# Tuning a nanobody against a winged helix-turn-helix regulator

The target is a winged helix-turn-helix transcriptional regulator from a Christensenellaceae bacterium, possibly just one domain of the protein.

Target sequence: MTLYPAYEKSMQTCIRVNPEEQTVNIGKNTIDLTQQECLLLLTLAKKPCATVSREELLFIAWDCCYPIKTRTVDVHIARLRKKIGRRLIKTERGKGYSLQAIKLN

The binder is a nanobody of 119 residues, numbered sequentially rather than by an antibody scheme.

Starting sequence: QVQLQESGGGLVQAGGSLRLSCAASGITFDRPYLAWYRQTPGKQRERIAIIAIEEYITYVDSVKGRFTISRDDAKNTMYLQMNSLIPEDTAVYYCNLRQFRGGGPTKFWGRGTQVTVSS

The predicted pose of the binder on its target:
């Protein structure tokens, strides 16, 4: 899936998520992701700019039949932000996270 | 009254293949997350594959390249094609349906189907 940052006018900074390789391309750079980071990014990218709850992110990235603390999601989002750029992921206070991107038709 | 029913399990020799089916009925909501889990005695259930809207598919490393999850929306059926089976794949296999809404997640499980891989 190909996306562009919502906060840039230029379409030269392409975001491409590669689930099979567990990588993301930010422009020319290829960044390695853990399985959890890749799943978080994919889930956020399904609905760009829409809020995804911590509960949904936890389910996708951490398969657990019993509760895991939703704070685990926050830790991994912080790691993902350091890898791909802090401006791409917005914290939606009390609700979850969103990917600040647009999908061209 | 969502009901999930697995079928296609059984005994197979190592190196063999099986195809599991999960038939769903009573679905009243759109596009849930669909997953296969397995469980060996004394261990927790493990999610081995998940398929979501727009064909997002992931596998645990132990089954990557050997197992393929798919669905047929017209039949409300999910499949797990299992190739190159090894004795470690012996388990009860469950299908799972989950959807997230503002009020929290809704989840359903099948009854499970036994897969036994003999050496």
């Amino acid at each position: 899936m190909t996306l562009y940052p919502a906060y840039e006018k230029s379409m030269q900074t392409c975001i491409r998520v590669n689930p099979e390789e567990q990588t993301v391309n930010i422009g020319k750079n290829t960044i390695d992701l853990t399985q959890q980071e890749c799943l978080l990014l994919l889930t956020l990218a399904k609905k760009p700019c829409a809020t995804v709850s911590r509960e949904e992110l936890l389910f996708i990235a951490w398969d657990c039949c019993y509760p895991i603390k939703t704070r685990t999601v926050d830790v991994h989002i912080a790691r993902l932000r350091k890898k791909i750029g802090r401006r791409l992921i917005k914290t939606e206070r009390g609700k979850g996270y969103s990917l600040q991107a647009i999908k061209l038709n | 009254q969502v009901q999930l029913q697995e079928s296609g399990g059984g005994l197979v020799q190592a190196g063999g293949s099986l195809r599991l089916s999960c038939a769903a009925s009573g679905i009243t909501f759109d596009r849930p997350y669909l997953a296969w889990y397995r469980q060996t005695p004394g261990k927790q259930r493990e999610r081995i594959a998940i398929i979501a809207i727009e064909e997002y598919i992931t596998y645990v490393d132990s089954v990557k390249g050997r197992f393929t999850i798919s669905r047929d929306d017209a039949k409300n059926t999910m499949y797990l094609q299992m190739n190159s089976l090894i004795p470690e794949d012996t388990a009860v296999y469950y299908c799972n349906l989950r959807q997230f809404r503002g009020g929290g997640p809704t989840k359903f499980w099948g009854r499970g189907t036994q897969v036994t891989v003999s050496s």

The site is mostly helical. It includes the target's hydrophobic Leu39, Leu42, Phe59 and Ile60, its charged Lys46, Glu55 and Glu56, and Asp63 in a loop. All structures and binding effects here are computational predictions, not experimental measurements.

Each variant makes one substitution in the current lead, which at first is the starting design.

## Variant 1: Pro105 to Arg

Problem: What happens when the binder's Pro105, in CDR3, becomes Arg?

Solution: The variant comes out about level in the prediction, so the lead is unchanged. Proline only grazes the target's Glu55, and arginine finds no lasting partner. The binder's Arg101 also ends up near the like-charged target Lys47. With so little contact at position 105, there is probably little to lose.

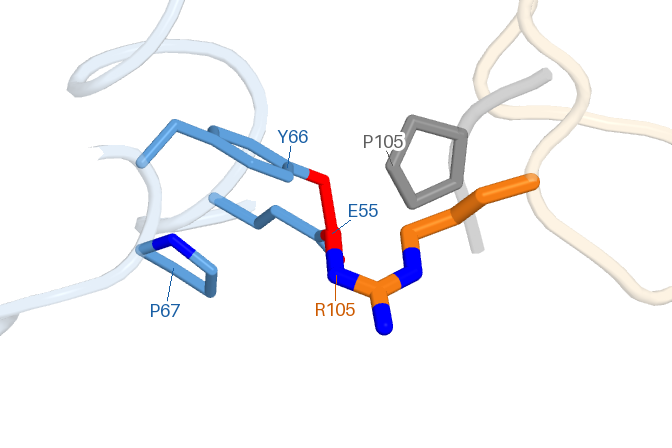
Pro105 to Arg near Glu55, Tyr66 and Pro67, with the old side chain gray, the new one orange and target residues blue. The close-ups each come from a single predicted structure, whose polar contacts are dashed; the description keeps to bonds found in a majority of the models.

## Variant 2: Tyr56 to Arg

Problem: How does Arg fare in place of the binder's Tyr56, in CDR2?

Solution: It is expected to give a weaker binder and is dropped. Tyrosine rests against the target's Leu42 and Lys46, whereas the arginine variant cannot be placed reliably. Losing the ring and bringing a positive charge toward a lysine may both hurt.

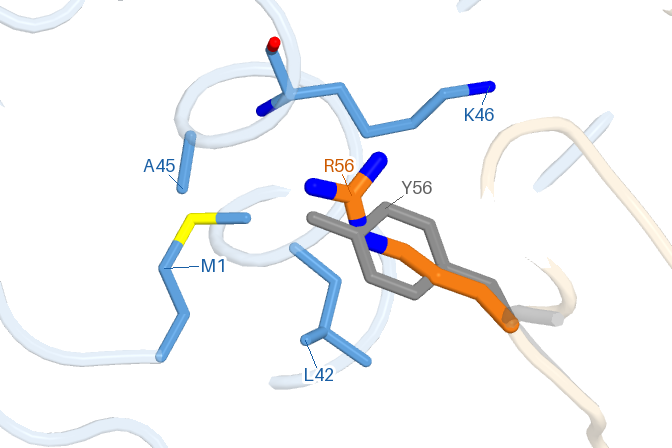
Tyr56 to Arg, laid onto the earlier design's pose, with target Leu42, Ala45 and Lys46.

## Variant 3: Thr58 to His

Problem: What follows from changing the binder's Thr58, in CDR2, to His?

Solution: This variant comes out ahead in the prediction and becomes the current lead. Threonine lies against the target's Leu39. Histidine keeps that contact and adds a hydrogen bond to the target's Gln35. Its longer, polar ring seems suited to a spot where a hydrophobic side chain adjoins an amide.

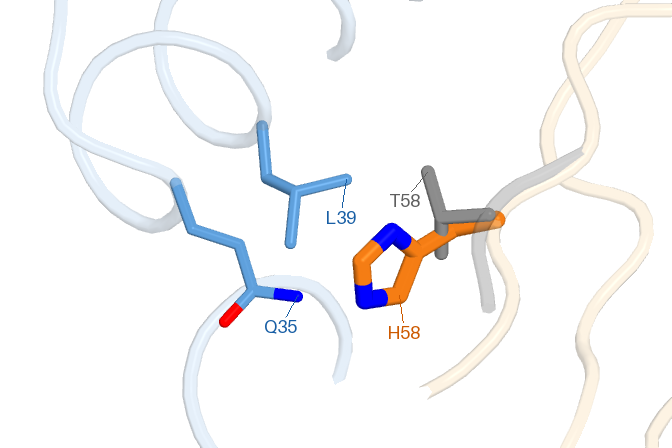
Thr58 to His, with target Gln35 and Leu39.

## Variant 4: Gly103 to Ser

Problem: Does it matter if the binder's Gly103, in CDR3, becomes Ser?

Solution: Predicted binding is essentially unchanged, and the lead keeps glycine. Neither residue makes a sustained contact with the target, which fits the lack of effect.

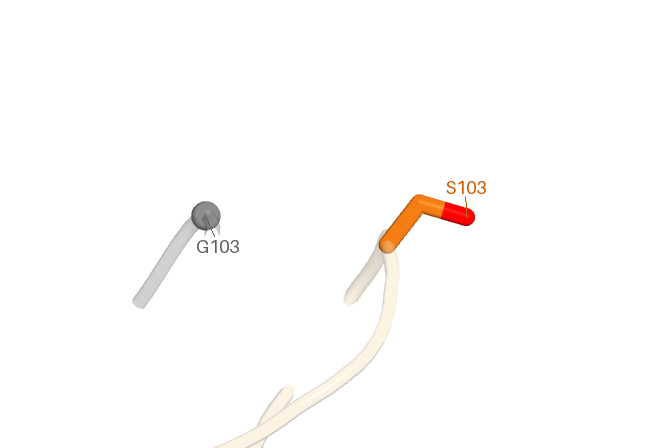
Gly103 to Ser, with the old binder laid onto the new pose and no target residue close enough to draw.

## Variant 5: His58 to Asp

Problem: What if the binder's newly acquired His58 becomes Asp?

Solution: A much weaker binder is expected, so histidine stays. The lead's contacts with target Gln35 and Leu39 give way to an uncertain binding mode. Threonine and histidine can both cover the leucine, while a short, charged carboxylate is probably costly to bury there.

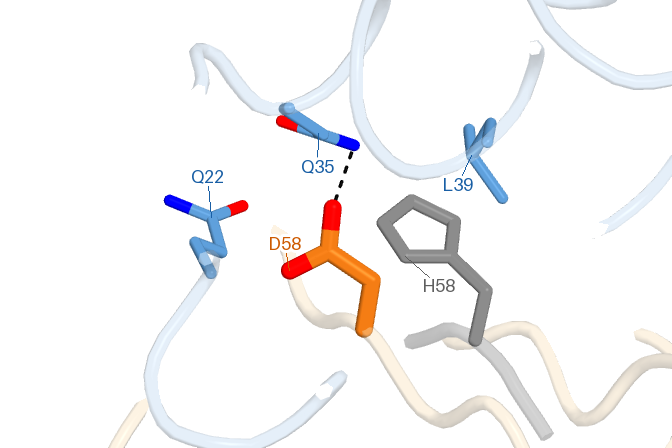
His58 to Asp, with target Gln22, Gln35 and Leu39.

## Variant 6: Phe100 to Leu

Problem: How does the design respond when the binder's Phe100, in CDR3, becomes Leu?

Solution: It falls far behind in the prediction. Phenylalanine lies across the target's Glu55, Glu56 and Phe59, and with leucine no dependable complex emerges. Leucine is hydrophobic too, but it may lack the breadth to span those residues.

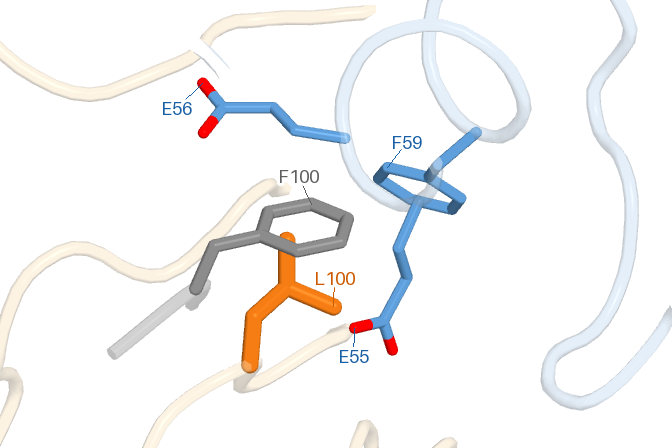
Phe100 to Leu, with target Glu55, Glu56 and Phe59.

## Variant 7: Tyr33 to Met

Problem: What is the effect of replacing the binder's Tyr33, in CDR1, with Met?

Solution: The variant is expected to be a far weaker binder. In the current lead, tyrosine hydrogen-bonds to the target's Lys46 and Glu56 and presses against Glu56, Phe59 and Ile60. Methionine has neither ring nor hydroxyl, which may explain why the variant's position on the target is unresolved.

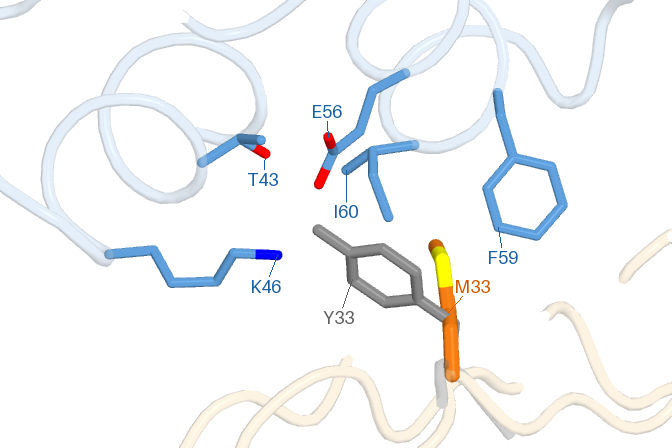
Tyr33 to Met, laid onto the earlier design's pose, with target Lys46, Glu56, Phe59 and Ile60.

## Variant 8: Phe100 to Tyr

Problem: What does changing the binder's Phe100 to Tyr do?

Solution: It leaves the design far behind in the prediction, with no trustworthy pose. The ring that meets target Glu55, Glu56 and Phe59 is retained, so aromatic character alone is not enough. The added hydroxyl may be crowded or buried without a suitable partner.

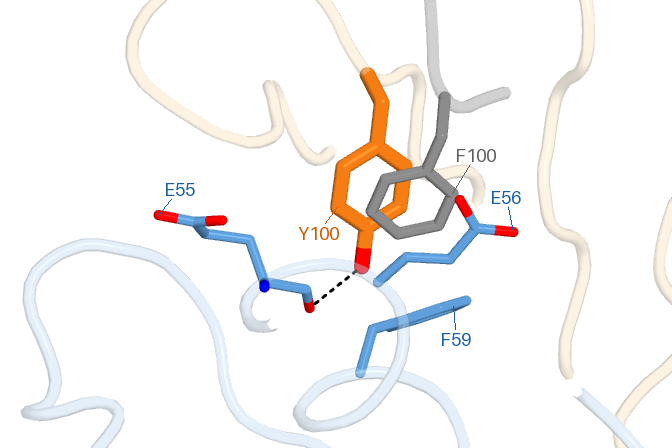
Phe100 to Tyr, with target Glu55, Glu56 and Phe59.

## Variant 9: Phe100 to Ala

Problem: Where does Ala at the binder's position 100 leave the design?

Solution: Again a much weaker binder is expected, and its placement is uncertain. A methyl group can cover little of the target's Glu55, Glu56 and Phe59. Together, the leucine, tyrosine and alanine variants suggest a close fit to phenylalanine's size and shape.

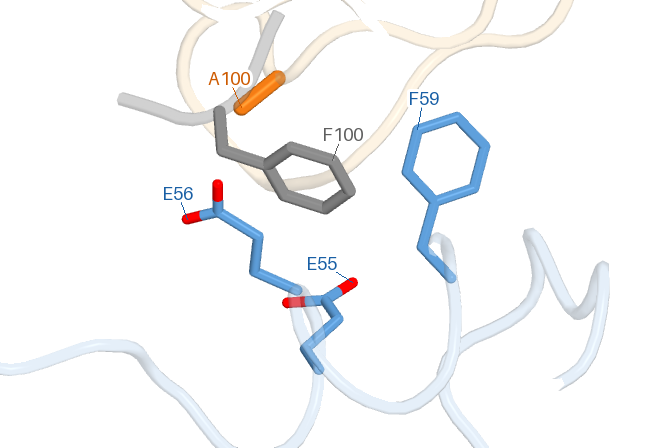
Phe100 to Ala, with target Glu55, Glu56 and Phe59.

## Variant 10: Tyr33 to Phe

Problem: What results when the binder's Tyr33 becomes Phe?

Solution: The variant comes out well behind in the prediction, and tyrosine stays. Phenylalanine keeps the ring but cannot make the hydrogen bonds to target Lys46 and Glu56, and no convincing pose is found. Since methionine also lacks the hydroxyl, that group appears important.

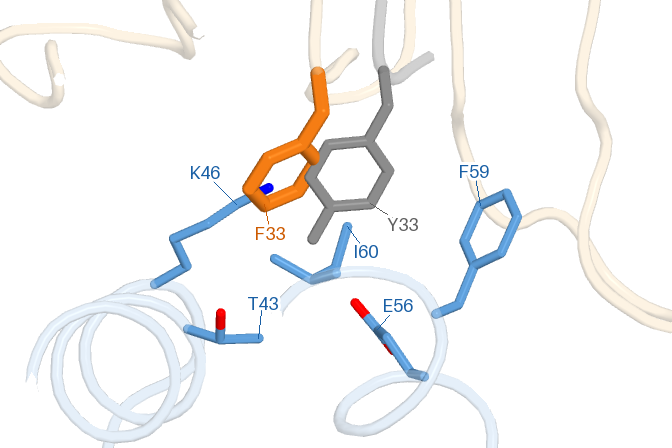
Tyr33 to Phe, with target Lys46, Glu56, Phe59 and Ile60.

## Variant 11: Ala52 to Val

Problem: How does the design fare if the binder's Ala52, in CDR2, becomes Val?

Solution: It is expected to be a much stronger binder and takes over as the current lead. Alanine has no consistent contact, while valine reaches the target's Ile60, plausibly filling a hydrophobic gap. Elsewhere, the binder's Tyr56 gains contact with target Glu20, and its Tyr33 loses the hydrogen bond to target Lys46. That bond therefore seems dispensable, pointing to Glu56 as the hydroxyl's more important partner.

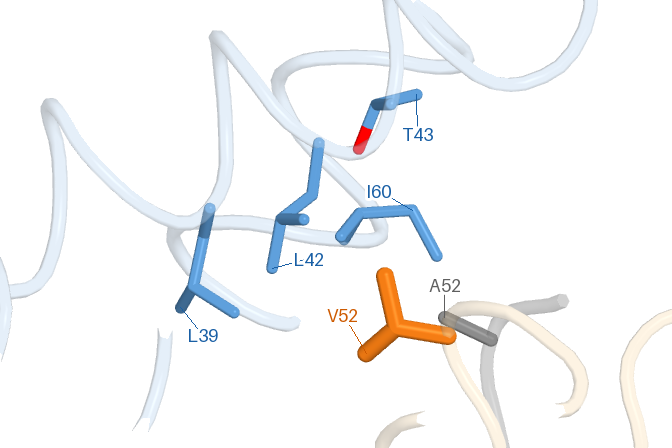
Ala52 to Val, with target Leu39, Leu42, Thr43 and Ile60.

## Variant 12: Asn96 to Phe

Problem: What happens when the binder's Asn96, in CDR3, is exchanged for Phe?

Solution: The variant comes out behind in the prediction and is set aside. Asparagine makes no regular contact, and the new ring does reach the target's Phe59. However, the binder's Tyr56 loses contact with target Glu20. Extra bulk beside an already covered Phe59 may nudge the nanobody out of position.

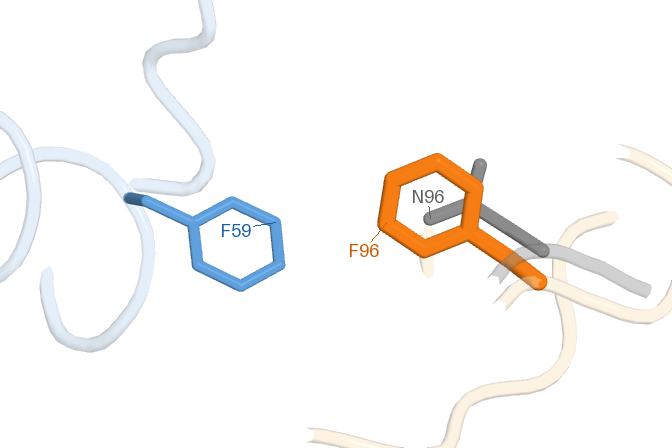
Asn96 to Phe, with target Phe59.

## Variant 13: Ile50 to Leu

Problem: What is the outcome of changing the binder's Ile50, in CDR2, to Leu?

Solution: A far weaker binder is expected. Isoleucine sits against the target's Phe59, and leucine touches both Phe59 and Ile60, so the contacts do not explain the loss. The two side chains branch differently, and leucine's shape may fit less comfortably.

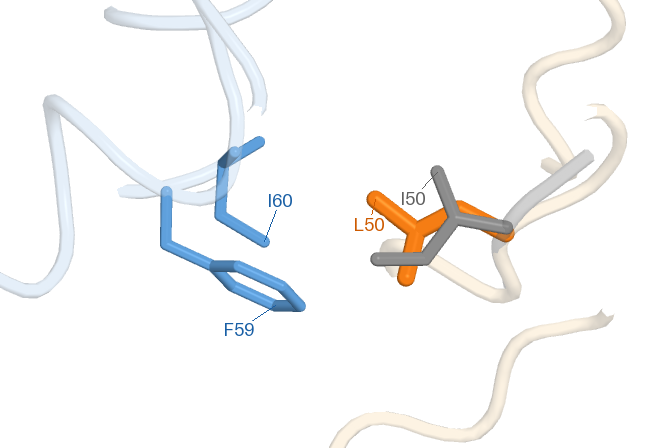
Ile50 to Leu, with target Phe59 and Ile60.

## Variant 14: Phe100 to Leu

Problem: How does the binder's Phe100 to Leu substitution behave now that the lead carries Val52?

Solution: It again lands far behind in the prediction. This time there is a pose to read: leucine keeps contact with the target's Glu56 but loses Glu55 and Phe59. The binder's Tyr56 also parts from target Glu20. This supports the inference that leucine covers too little of the patch.

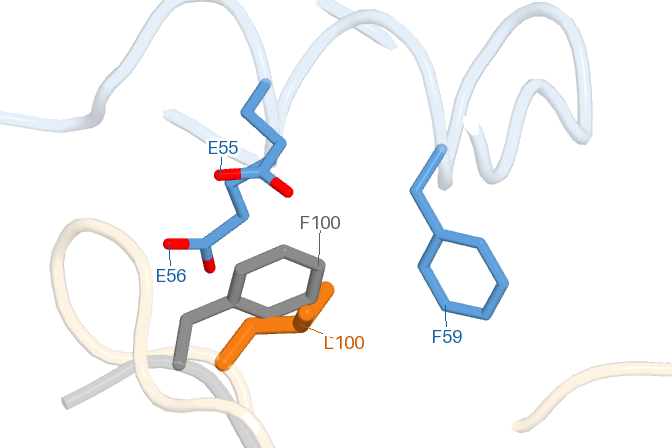
Phe100 to Leu, with target Glu55, Glu56 and Phe59.

## Variant 15: Ile50 to Thr

Problem: What comes of replacing the binder's Ile50 with Thr?

Solution: The variant is expected to be a much weaker binder, so isoleucine stays. Threonine branches like isoleucine but is smaller and polar, and it no longer holds the target's Phe59. The contact between binder Tyr56 and target Glu20 goes too. Taken with the leucine result, this suggests that both hydrophobic reach and shape matter.

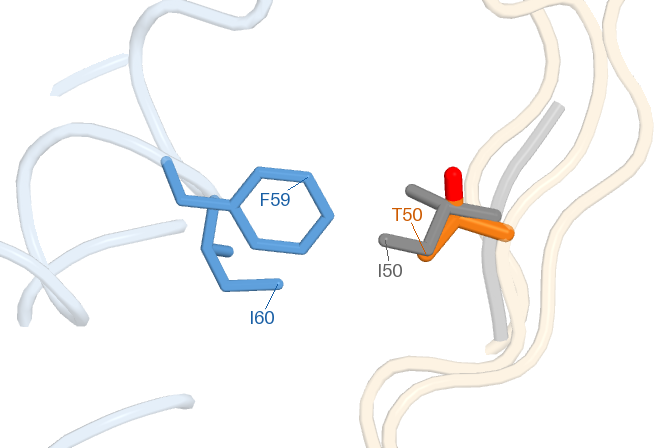
Ile50 to Thr, with target Phe59 and Ile60.

## Variant 16: Gly103 to Ser

Problem: What does the binder's Gly103 to Ser substitution do in the lead carrying Val52?

Solution: Here it comes out ahead in the prediction and is kept. Neither residue has a persistent target contact, so the interface offers no direct explanation. Serine might restrain the CDR3 loop, but the same substitution made no clear difference earlier.

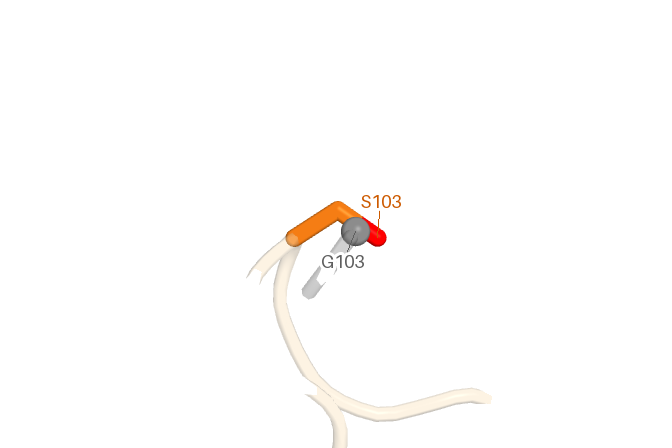
Gly103 to Ser, with no target residue close enough to draw.

## The final design

The best design overall is variant 16, which combines Thr58 to His, Ala52 to Val and Gly103 to Ser. It is expected to be a far stronger binder than the starting design, and its interface is predicted with confidence.

Final sequence: QVQLQESGGGLVQAGGSLRLSCAASGITFDRPYLAWYRQTPGKQRERIAIIVIEEYIHYVDSVKGRFTISRDDAKNTMYLQMNSLIPEDTAVYYCNLRQFRGSGPTKFWGRGTQVTVSS

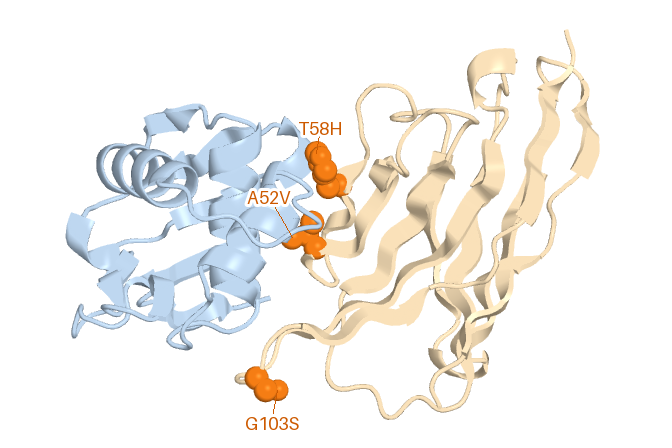
The final complex, with the target pale blue, the binder pale orange and the side chains that differ from the start as orange spheres.

## What this target wants from a binder

The predictions favor closely fitted side chains around the target's Phe59 and Ile60. On the binder, that means isoleucine at 50, the modest hydrophobic bulk of valine at 52, and phenylalanine at 100, which also spans target Glu55 and Glu56. Position 33 favors tyrosine, whose ring covers this patch while its hydroxyl bonds to target Glu56.

Nearby, the binder's Tyr56 meets target Pro19, Glu20 and Leu42. Position 58 favors histidine against target Gln35 and Leu39, although its hydrogen bond is absent from the final model. Ser103 is favored in the final design for unclear reasons.

Other binder contacts are modelled but untested by substitution. Framework residues Tyr37 and Arg47 engage target Asp63, and Arg47 also bonds to the backbone of Phe59 and Ile60. The binder's Ile53 rests on target Leu42 and Lys46, and its Arg98 on Phe59.

The predictions argue against arginine at binder position 56, aspartate at 58 and a bulky ring at 96. They also disfavor even conservative substitutions at 33, 50 and 100, where similar chemistry appears unable to replace a precise fit.